Researcher: The target is a putative kinase from Rhodobacterales, possibly just one domain of it.

Target sequence: MSAPMHSEKLREGLQALRDGFLERVTARCLAIEGILAELDGSDEGHVAEADREAIQQHAHKTAGVAATFGFSVLGEKALAVEQLMTRADGTLPWSVARPEIEALLDEMEDALDEFS

Starting nanobody, numbered sequentially: EVQLVESGGGLVQAGGSLRLFCAASGFTFGKSATAWLRQAPGKRREWVALILKSGKVRYADSVKDRFTISRDNAKNTVSLQMNSLKPEDTAIYFCARHAREDSSLWGQGTQVTVSS

This is the structural model for those sequences.
């Protein structure tokens, strides 16, 4: 059993890593929201390459670490969105993409709410 | 009909303060995350502040310690108190709402102009 001071430094270090993850989730969530907002409620058309690449990167970075901090469902949704964006070939409709992206956003917001 | 309406914008001198309001009809803010974003002329829309359904708040670095987001569940409004305003804060300010299993919703925006 480590000394009390060593345990507190480890706990502080883990809290700092988790806070950093949640800060990045905040930024990624709002970046994706900004992309969806430009659709003005319409699902017409296909996911443009710039949007596909941006969403894929946000999902990839979220999926890689989410389970480590106890956000397994967030990680699952992020992986699903990442895989969808990776497989897109310029013909991915927003009507298909948006529901998966909204599910990811739901889990991002839940993660942010669960840890203060 | 579900709507978000921003208000409280206007012209203000540098160093001054302004309070923006986002009013909701057709839903309640207490069940959703709400963000303020802004778009200056010729620039991309950027996030400013976020209040989560739990009441936890987050801010962009550029406005930290100057702006305060808050929610009044009794009045069903979200507000943004903006202090120490700078000409760089000149923008159209939008509120946006995300709720679990709902599409994101955006207001029309309210103009803030900060003169030197």
């Amino acid at each position: 059993m480590s000394a009390p001071m060593h345990s507190e430094k480890l706990r502080e270090g883990l809290q700092a890593l988790r806070d950093g993850f949640l800060e990045r989730v905040t930024a990624r969530c709002l970046a994706i929201e900004g992309i969806l907002a430009e659709l003005d409620g319409s699902d017409e058309g296909h996911v443009a390459e710039a949007d596909r690449e941006a969403i894929q990167q946000h999902a990839h970075k979220t999926a890689g670490v989410a389970a480590t901090f106890g956000f397994s469902v967030l990680g699952e949704k992020a992986l699903a969105v990442e895989q969808l964006m990776t497989r897109a070939d310029g013909t991915l409709p927003w009507s298909v993409a948006r529901p998966e992206i909204e599910a990811l956003l739901d889990e991002m917001e839940d993660a942010l709410d669960e840890f203060s | 009909e579900v709507q978000l309406v921003e208000s409280g914008g206007g012209l203000v001198q540098a160093g001054g303060s302004l309070r923006l309001f986002c009013a909701a009809s057709g839903f309640t803010f207490g069940k959703s995350a709400t963000a303020w974003l802004r778009q200056a002329p010729g620039k991309r829309r950027e996030w400013v502040a976020l209040i989560l359904k739990s009441g936890k708040v987050r801010y962009a670095d550029s406005v930290k310690d100057r702006f305060t987001i808050s929610r009044d569940n009794a009045k069903n409004t979200v507000s943004l108190q903006m202090n120490s305003l700078k000409p760089e804060d000149t923008a159209i300010y939008f509120c946006a709402r995300h709720a679990r299993e709902d599409s994101s919703l955006w207001g029309q925006g309210t103009q803030v102009t900060v003169s030197s």

Modeller: Every structure and binding outcome here is predicted, not measured.

Researcher: Is S32D+E101G a predicted upgrade over the starting design?

Modeller: Yes, and it becomes the best design so far. Binder position 32, in CDR1, makes no lasting target contact either way. In CDR3, Gly101 keeps the backbone hydrogen bond that Glu101 made to target Asp106. Removing a negative charge near that aspartate may help, but neither change is tested alone.

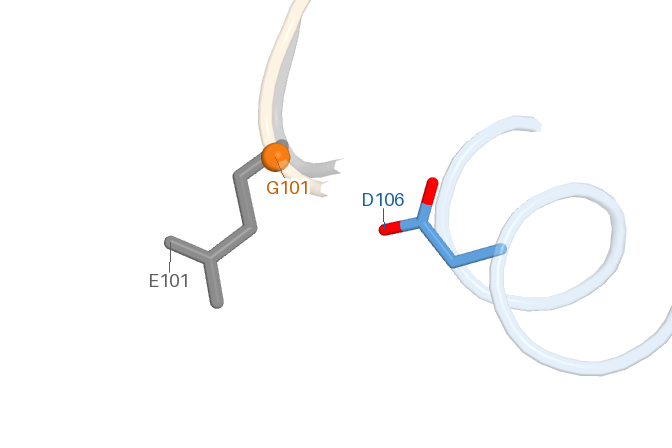
E101G beside target Asp106, with the old side chain gray, the new one orange and target residues blue. These views use one predicted model apiece and draw its polar contacts as dashes; a bond that most other predictions lack is treated as absent in the text.

Researcher: Is the S54K+R58Y candidate modelled as a stronger binder or a weaker one?

Modeller: A weaker one, so it is set aside. In CDR2, Ser54 hydrogen-bonds to target Asp113, whereas Lys54 just rests against target Ser116. Tyr58 touches target Thr26 as Arg58 did. The lost bonds, including Gly101's to target Asp106, may explain the decline.

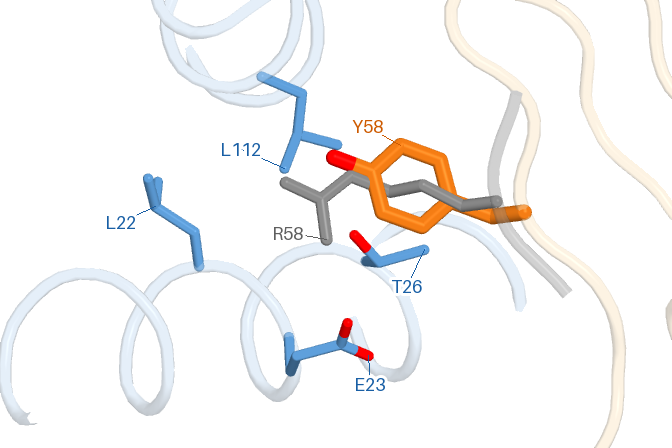
R58Y with target Leu22, Glu23, Thr26 and Leu112.

Researcher: Do the predictions say H98R improves or worsens binding?

Modeller: It improves it, and is carried forward. In CDR3, His98 offers a hydrogen bond to target Asp106. Arg98 forms salt bridges with the target's Glu33, Glu102, Asp106 and Glu109, bonds to the Glu102 backbone and lies against Leu105. A long, positively charged side chain appears well matched to this acidic cluster.

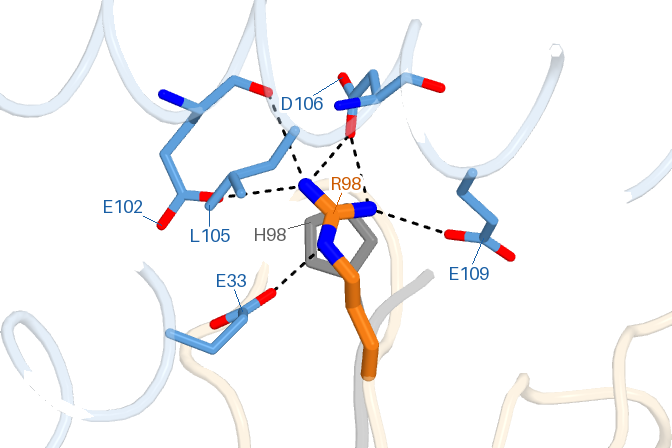
H98R among target Glu33, Glu102, Leu105, Asp106 and Glu109.

Researcher: Should I expect L50M+S104H to leave binding intact, or change it?

Modeller: Expect a change for the worse, so neither stays. In CDR2, Leu50 only grazes the target, while Met50 reaches target Leu30. In CDR3, His104 presses against target Glu33, Leu36 and Glu102 but lacks Ser104's hydrogen bond to Glu33. Added contact is no guarantee of improvement, and either change could be responsible.

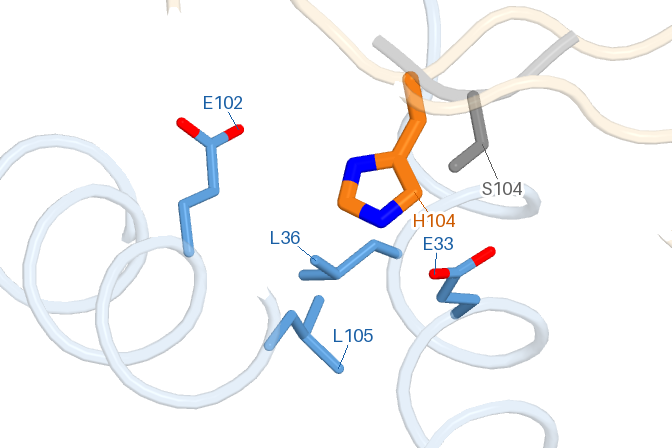
S104H with target Glu33, Leu36, Glu102 and Leu105.

Researcher: Would R98I+R100N be an upgrade on the best design so far?

Modeller: No, it is a large predicted downgrade and is discarded. Ile98 touches target Leu30, Glu33 and Glu109 but cannot form salt bridges. Asn100 makes only a backbone hydrogen bond to target Asp106, where Arg100 paired with Asp106, Glu109 and Asp110. Stripping both CDR3 charges probably leaves the acidic surface without partners.

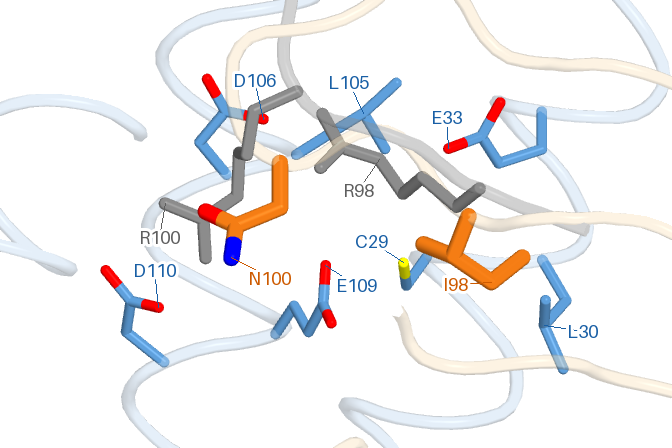
R98I+R100N with target Leu30, Glu33, Asp106, Glu109 and Asp110.

Researcher: Does R58L come out stronger or weaker?

Modeller: Stronger in the prediction, making it the best design so far. Arg58 lies against target Leu22 and Leu112 with no salt bridge, and Leu58 keeps the Leu22 contact. Since no contact is added, the benefit may come from placing an uncharged, hydrophobic side chain on a greasy patch.

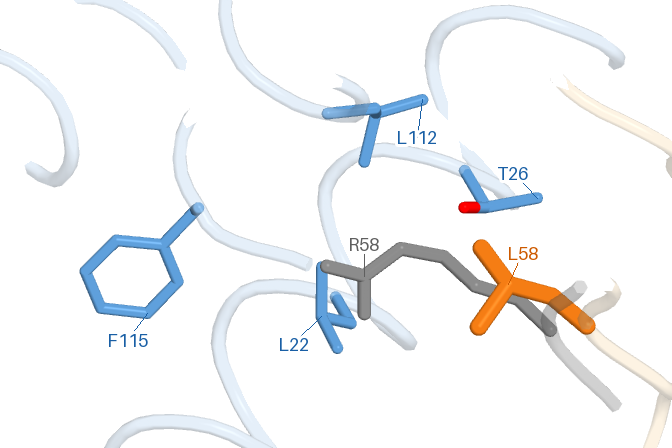
R58L with target Leu22, Thr26, Leu112 and Phe115.

Researcher: Can you tell me whether D32H+A33W helps or hurts?

Modeller: It is predicted to help, and both CDR1 changes are kept. Ala33 touches only target Glu109, while Trp33 also covers target Cys29 and Leu30. Neither Asp32 nor His32 makes a steady contact. The large ring plausibly fills hydrophobic space, though removing an aspartate near an acidic target could contribute too.

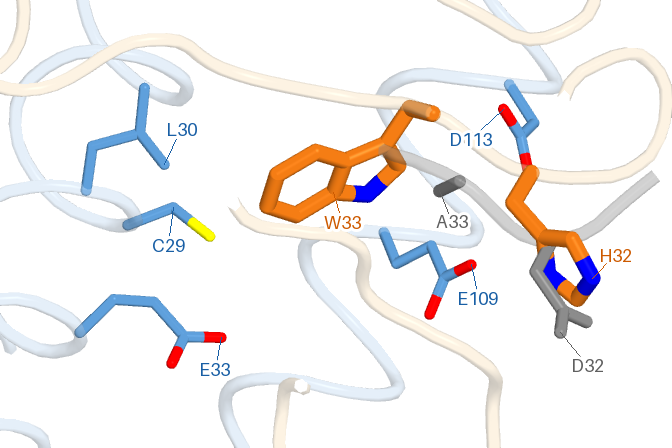
D32H+A33W with target Cys29, Leu30, Glu33, Glu109 and Asp113.

Researcher: Is binding expected to hold or change with R100F+G101S?

Modeller: The modelled binding gets far worse, and the candidate is dropped. Binder Arg100's salt bridges to target Glu107 and Asp110 disappear, as does Gly101's bond to target Asp106. The nanobody shifts position, and Phe100 and Ser101 instead meet the target's own Arg98. That suggests the original pair helps hold CDR3 in place.

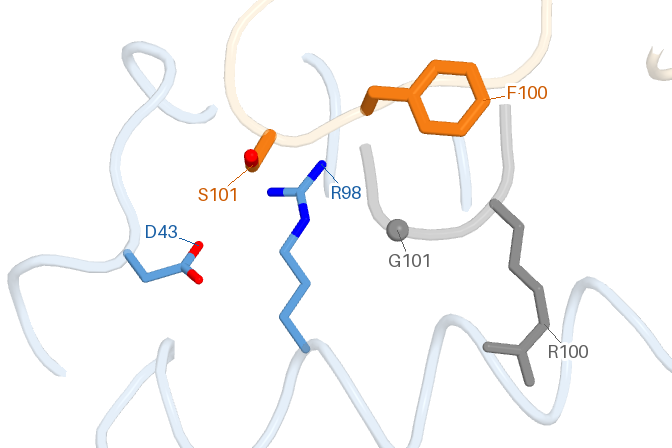
R100F+G101S with target Asp43 and Arg98, the old binder overlaid on the new pose.

Researcher: Does K53P+S103G count as an upgrade?

Modeller: No, the prediction is a sideways move, and it is not adopted. In CDR2, Pro53 still touches target Asp113 but loses Lys53's salt bridge to it. In CDR3, Gly103 gives up Ser103's hydrogen bond to target Glu102. New contacts, from Trp33 to target Glu33 and Arg100 to the target's Asp106 backbone, may compensate.

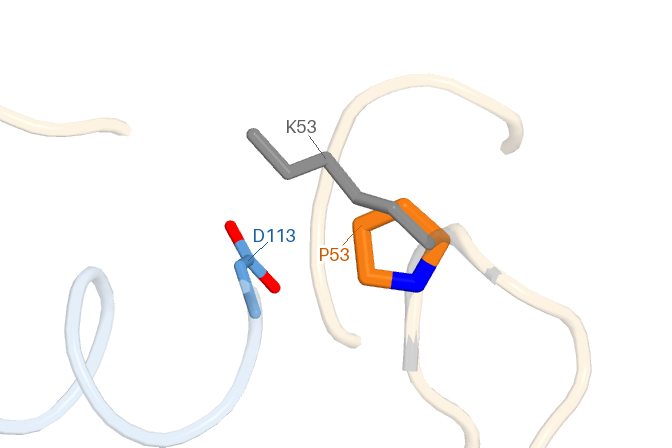
K53P beside target Asp113.

Researcher: Is K53P alone a stronger or weaker binder?

Modeller: A weaker one by prediction, so Lys53 stays. The salt bridge to target Asp113 goes, and this time proline hardly reaches that residue. Losing this contact is a plausible cost, although the neutral paired candidate shows it is not always decisive.

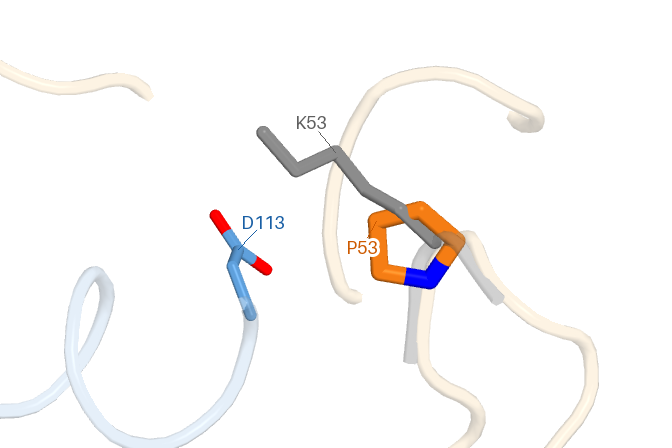
K53P, as a single change, beside target Asp113.

Researcher: And does S103G alone improve or worsen predicted binding?

Modeller: Neither; it looks neutral, and Ser103 remains. Glycine again loses the hydrogen bond to target Glu102, so that bond seems dispensable. The contacts do not clearly explain why proline at binder position 53 fares better alongside this change.

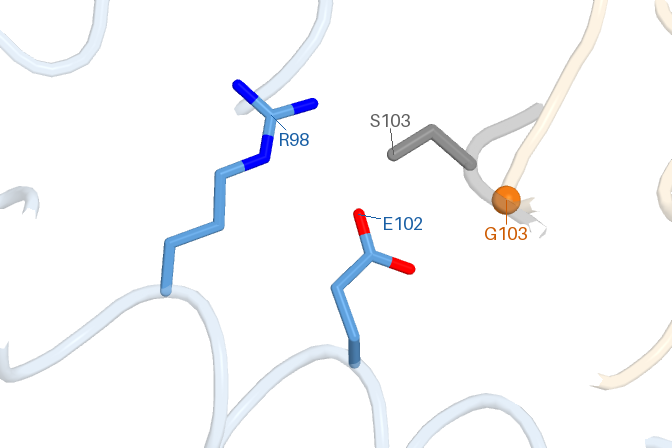
S103G with the target's Arg98 and Glu102.

Researcher: Should I expect L52P to preserve binding or alter it?

Modeller: Expect it to become much worse, so Leu52 is retained. This CDR2 leucine sits against target Leu112, which proline only brushes. Nearby, Ser54 loses its hydrogen bond to target Ser116, and Lys56 its salt bridge to target Asp19. Proline probably both removes hydrophobic contact and distorts the loop.

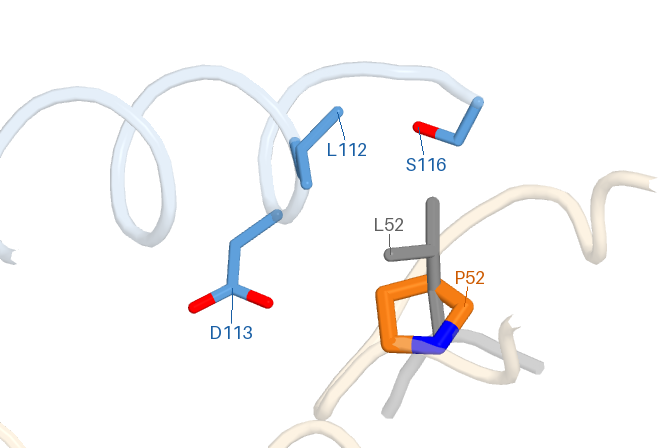
L52P with target Leu112, Asp113 and Ser116.

Researcher: Is G30S+D102Q an upgrade?

Modeller: No, it is computed to bind about equally and is left out. Binder position 30, in CDR1, has no steady target contact with either residue. In CDR3, Asp102 and Gln102 both only skim target Glu102. These positions seem too peripheral for such changes to matter.

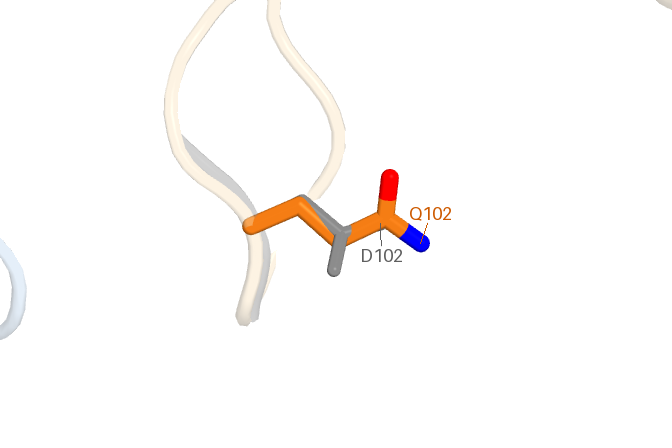
D102Q, with no target residue close enough to be drawn.

Researcher: Which describes S54D+R100P, stronger or weaker?

Modeller: Weaker in the model, so it goes no further. Asp54 keeps Ser54's hydrogen bond to target Ser116, but adds negative charge facing an acidic target. Pro100 makes little contact and loses Arg100's salt bridges to target Glu107 and Asp110. Every candidate so far that replaces Arg100 fares worse, though each carries another change.

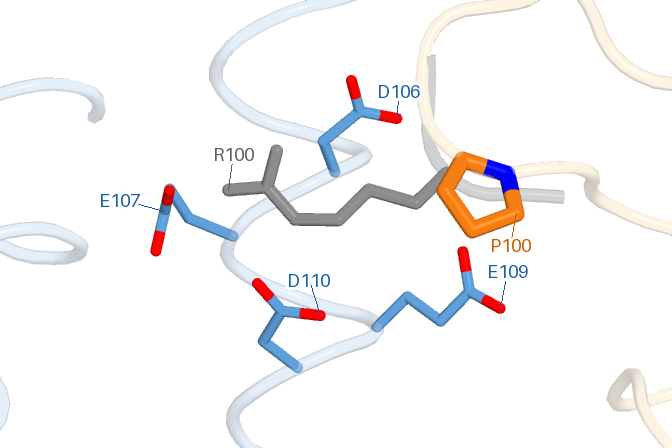
R100P with target Asp106, Glu107, Glu109 and Asp110.

Researcher: Does S104A improve or worsen things?

Modeller: Neither; predicted binding is about the same, and it is not carried forward. Alanine loses Ser104's hydrogen bond to target Glu33, while framework Leu37 picks up target Leu30. That bond appears expendable, so its loss alone is unlikely to explain the earlier L50M+S104H result.

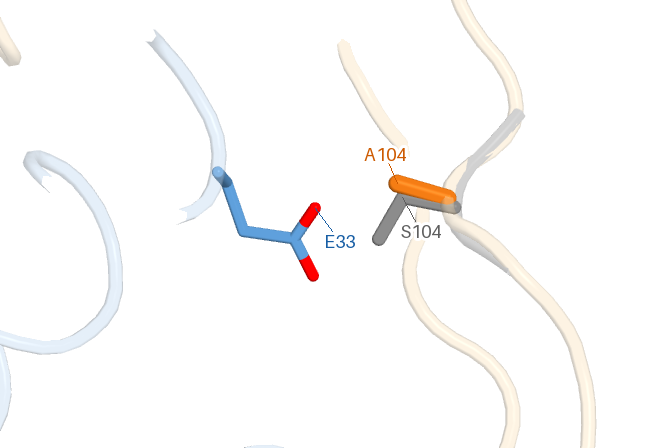
S104A beside target Glu33.

Researcher: Should I expect L50I+S104T to leave binding as it is, or change it?

Modeller: Expect a change for the better, and both are kept. Leu50 touches target Thr26, and Ile50 adds target Leu30. Thr104 retains serine's hydrogen bond to target Glu33 while fitting more closely against it. His32 gains a hydrogen bond to target Glu109, although salt bridges from Lys53 to target Asp113 and Arg98 to target Glu109 disappear. These compact, branched side chains may fit more snugly, but their effects cannot be separated.

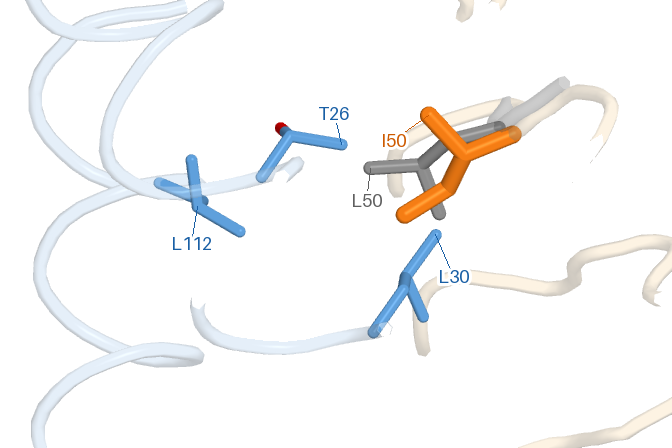
L50I with target Thr26, Leu30 and Leu112.

Researcher: Which design is best overall?

Modeller: That last candidate, which carries S32H+A33W+L50I+R58L+H98R+E101G+S104T relative to the start. It is predicted to bind far better than the starting nanobody, with a confidently modelled interface.

Final sequence: EVQLVESGGGLVQAGGSLRLFCAASGFTFGKHWTAWLRQAPGKRREWVAIILKSGKVLYADSVKDRFTISRDNAKNTVSLQMNSLKPEDTAIYFCARRARGDSTLWGQGTQVTVSS

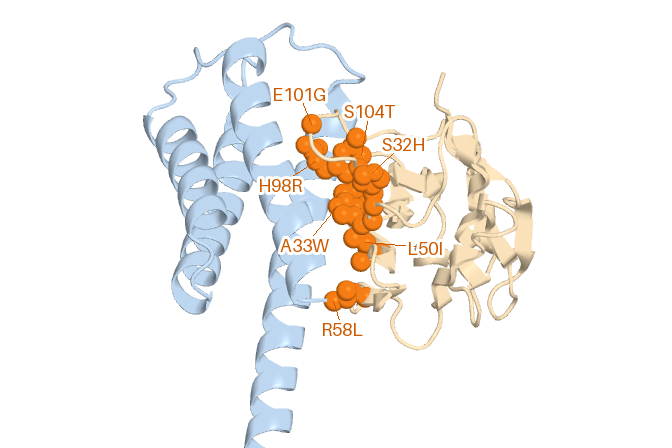
The final complex, with the target pale blue, the binder pale orange and side chains that differ from the start as orange spheres.

Researcher: What does this target want from a binder?

Modeller: The predictions favor positive charge against its acidic helical surface. Binder Arg98 pairs with target Glu33, Glu102 and Asp106, and binder Arg100 with target Glu107 and Asp110, while Gly101 bonds to Asp106 through its backbone. Further out, binder Lys56 meets target Asp19, and framework Arg44 meets target Glu38 and Asp51.

They also favor hydrophobic cover beside those charges: binder Trp33, Trp47 and Ile50 around target Leu30, binder Leu58 on target Leu22, and binder Leu52 on target Leu112. A small side chain seems to suit binder position 104, with threonine in the best design, while binder positions 30, 102 and 103 tolerate the changes tried.

The predictions argue against replacing the CDR3 arginines with uncharged residues and against proline at binder position 52 or, less consistently, 53. They also caution against bulky side chains at binder position 104, though that evidence comes from a paired change.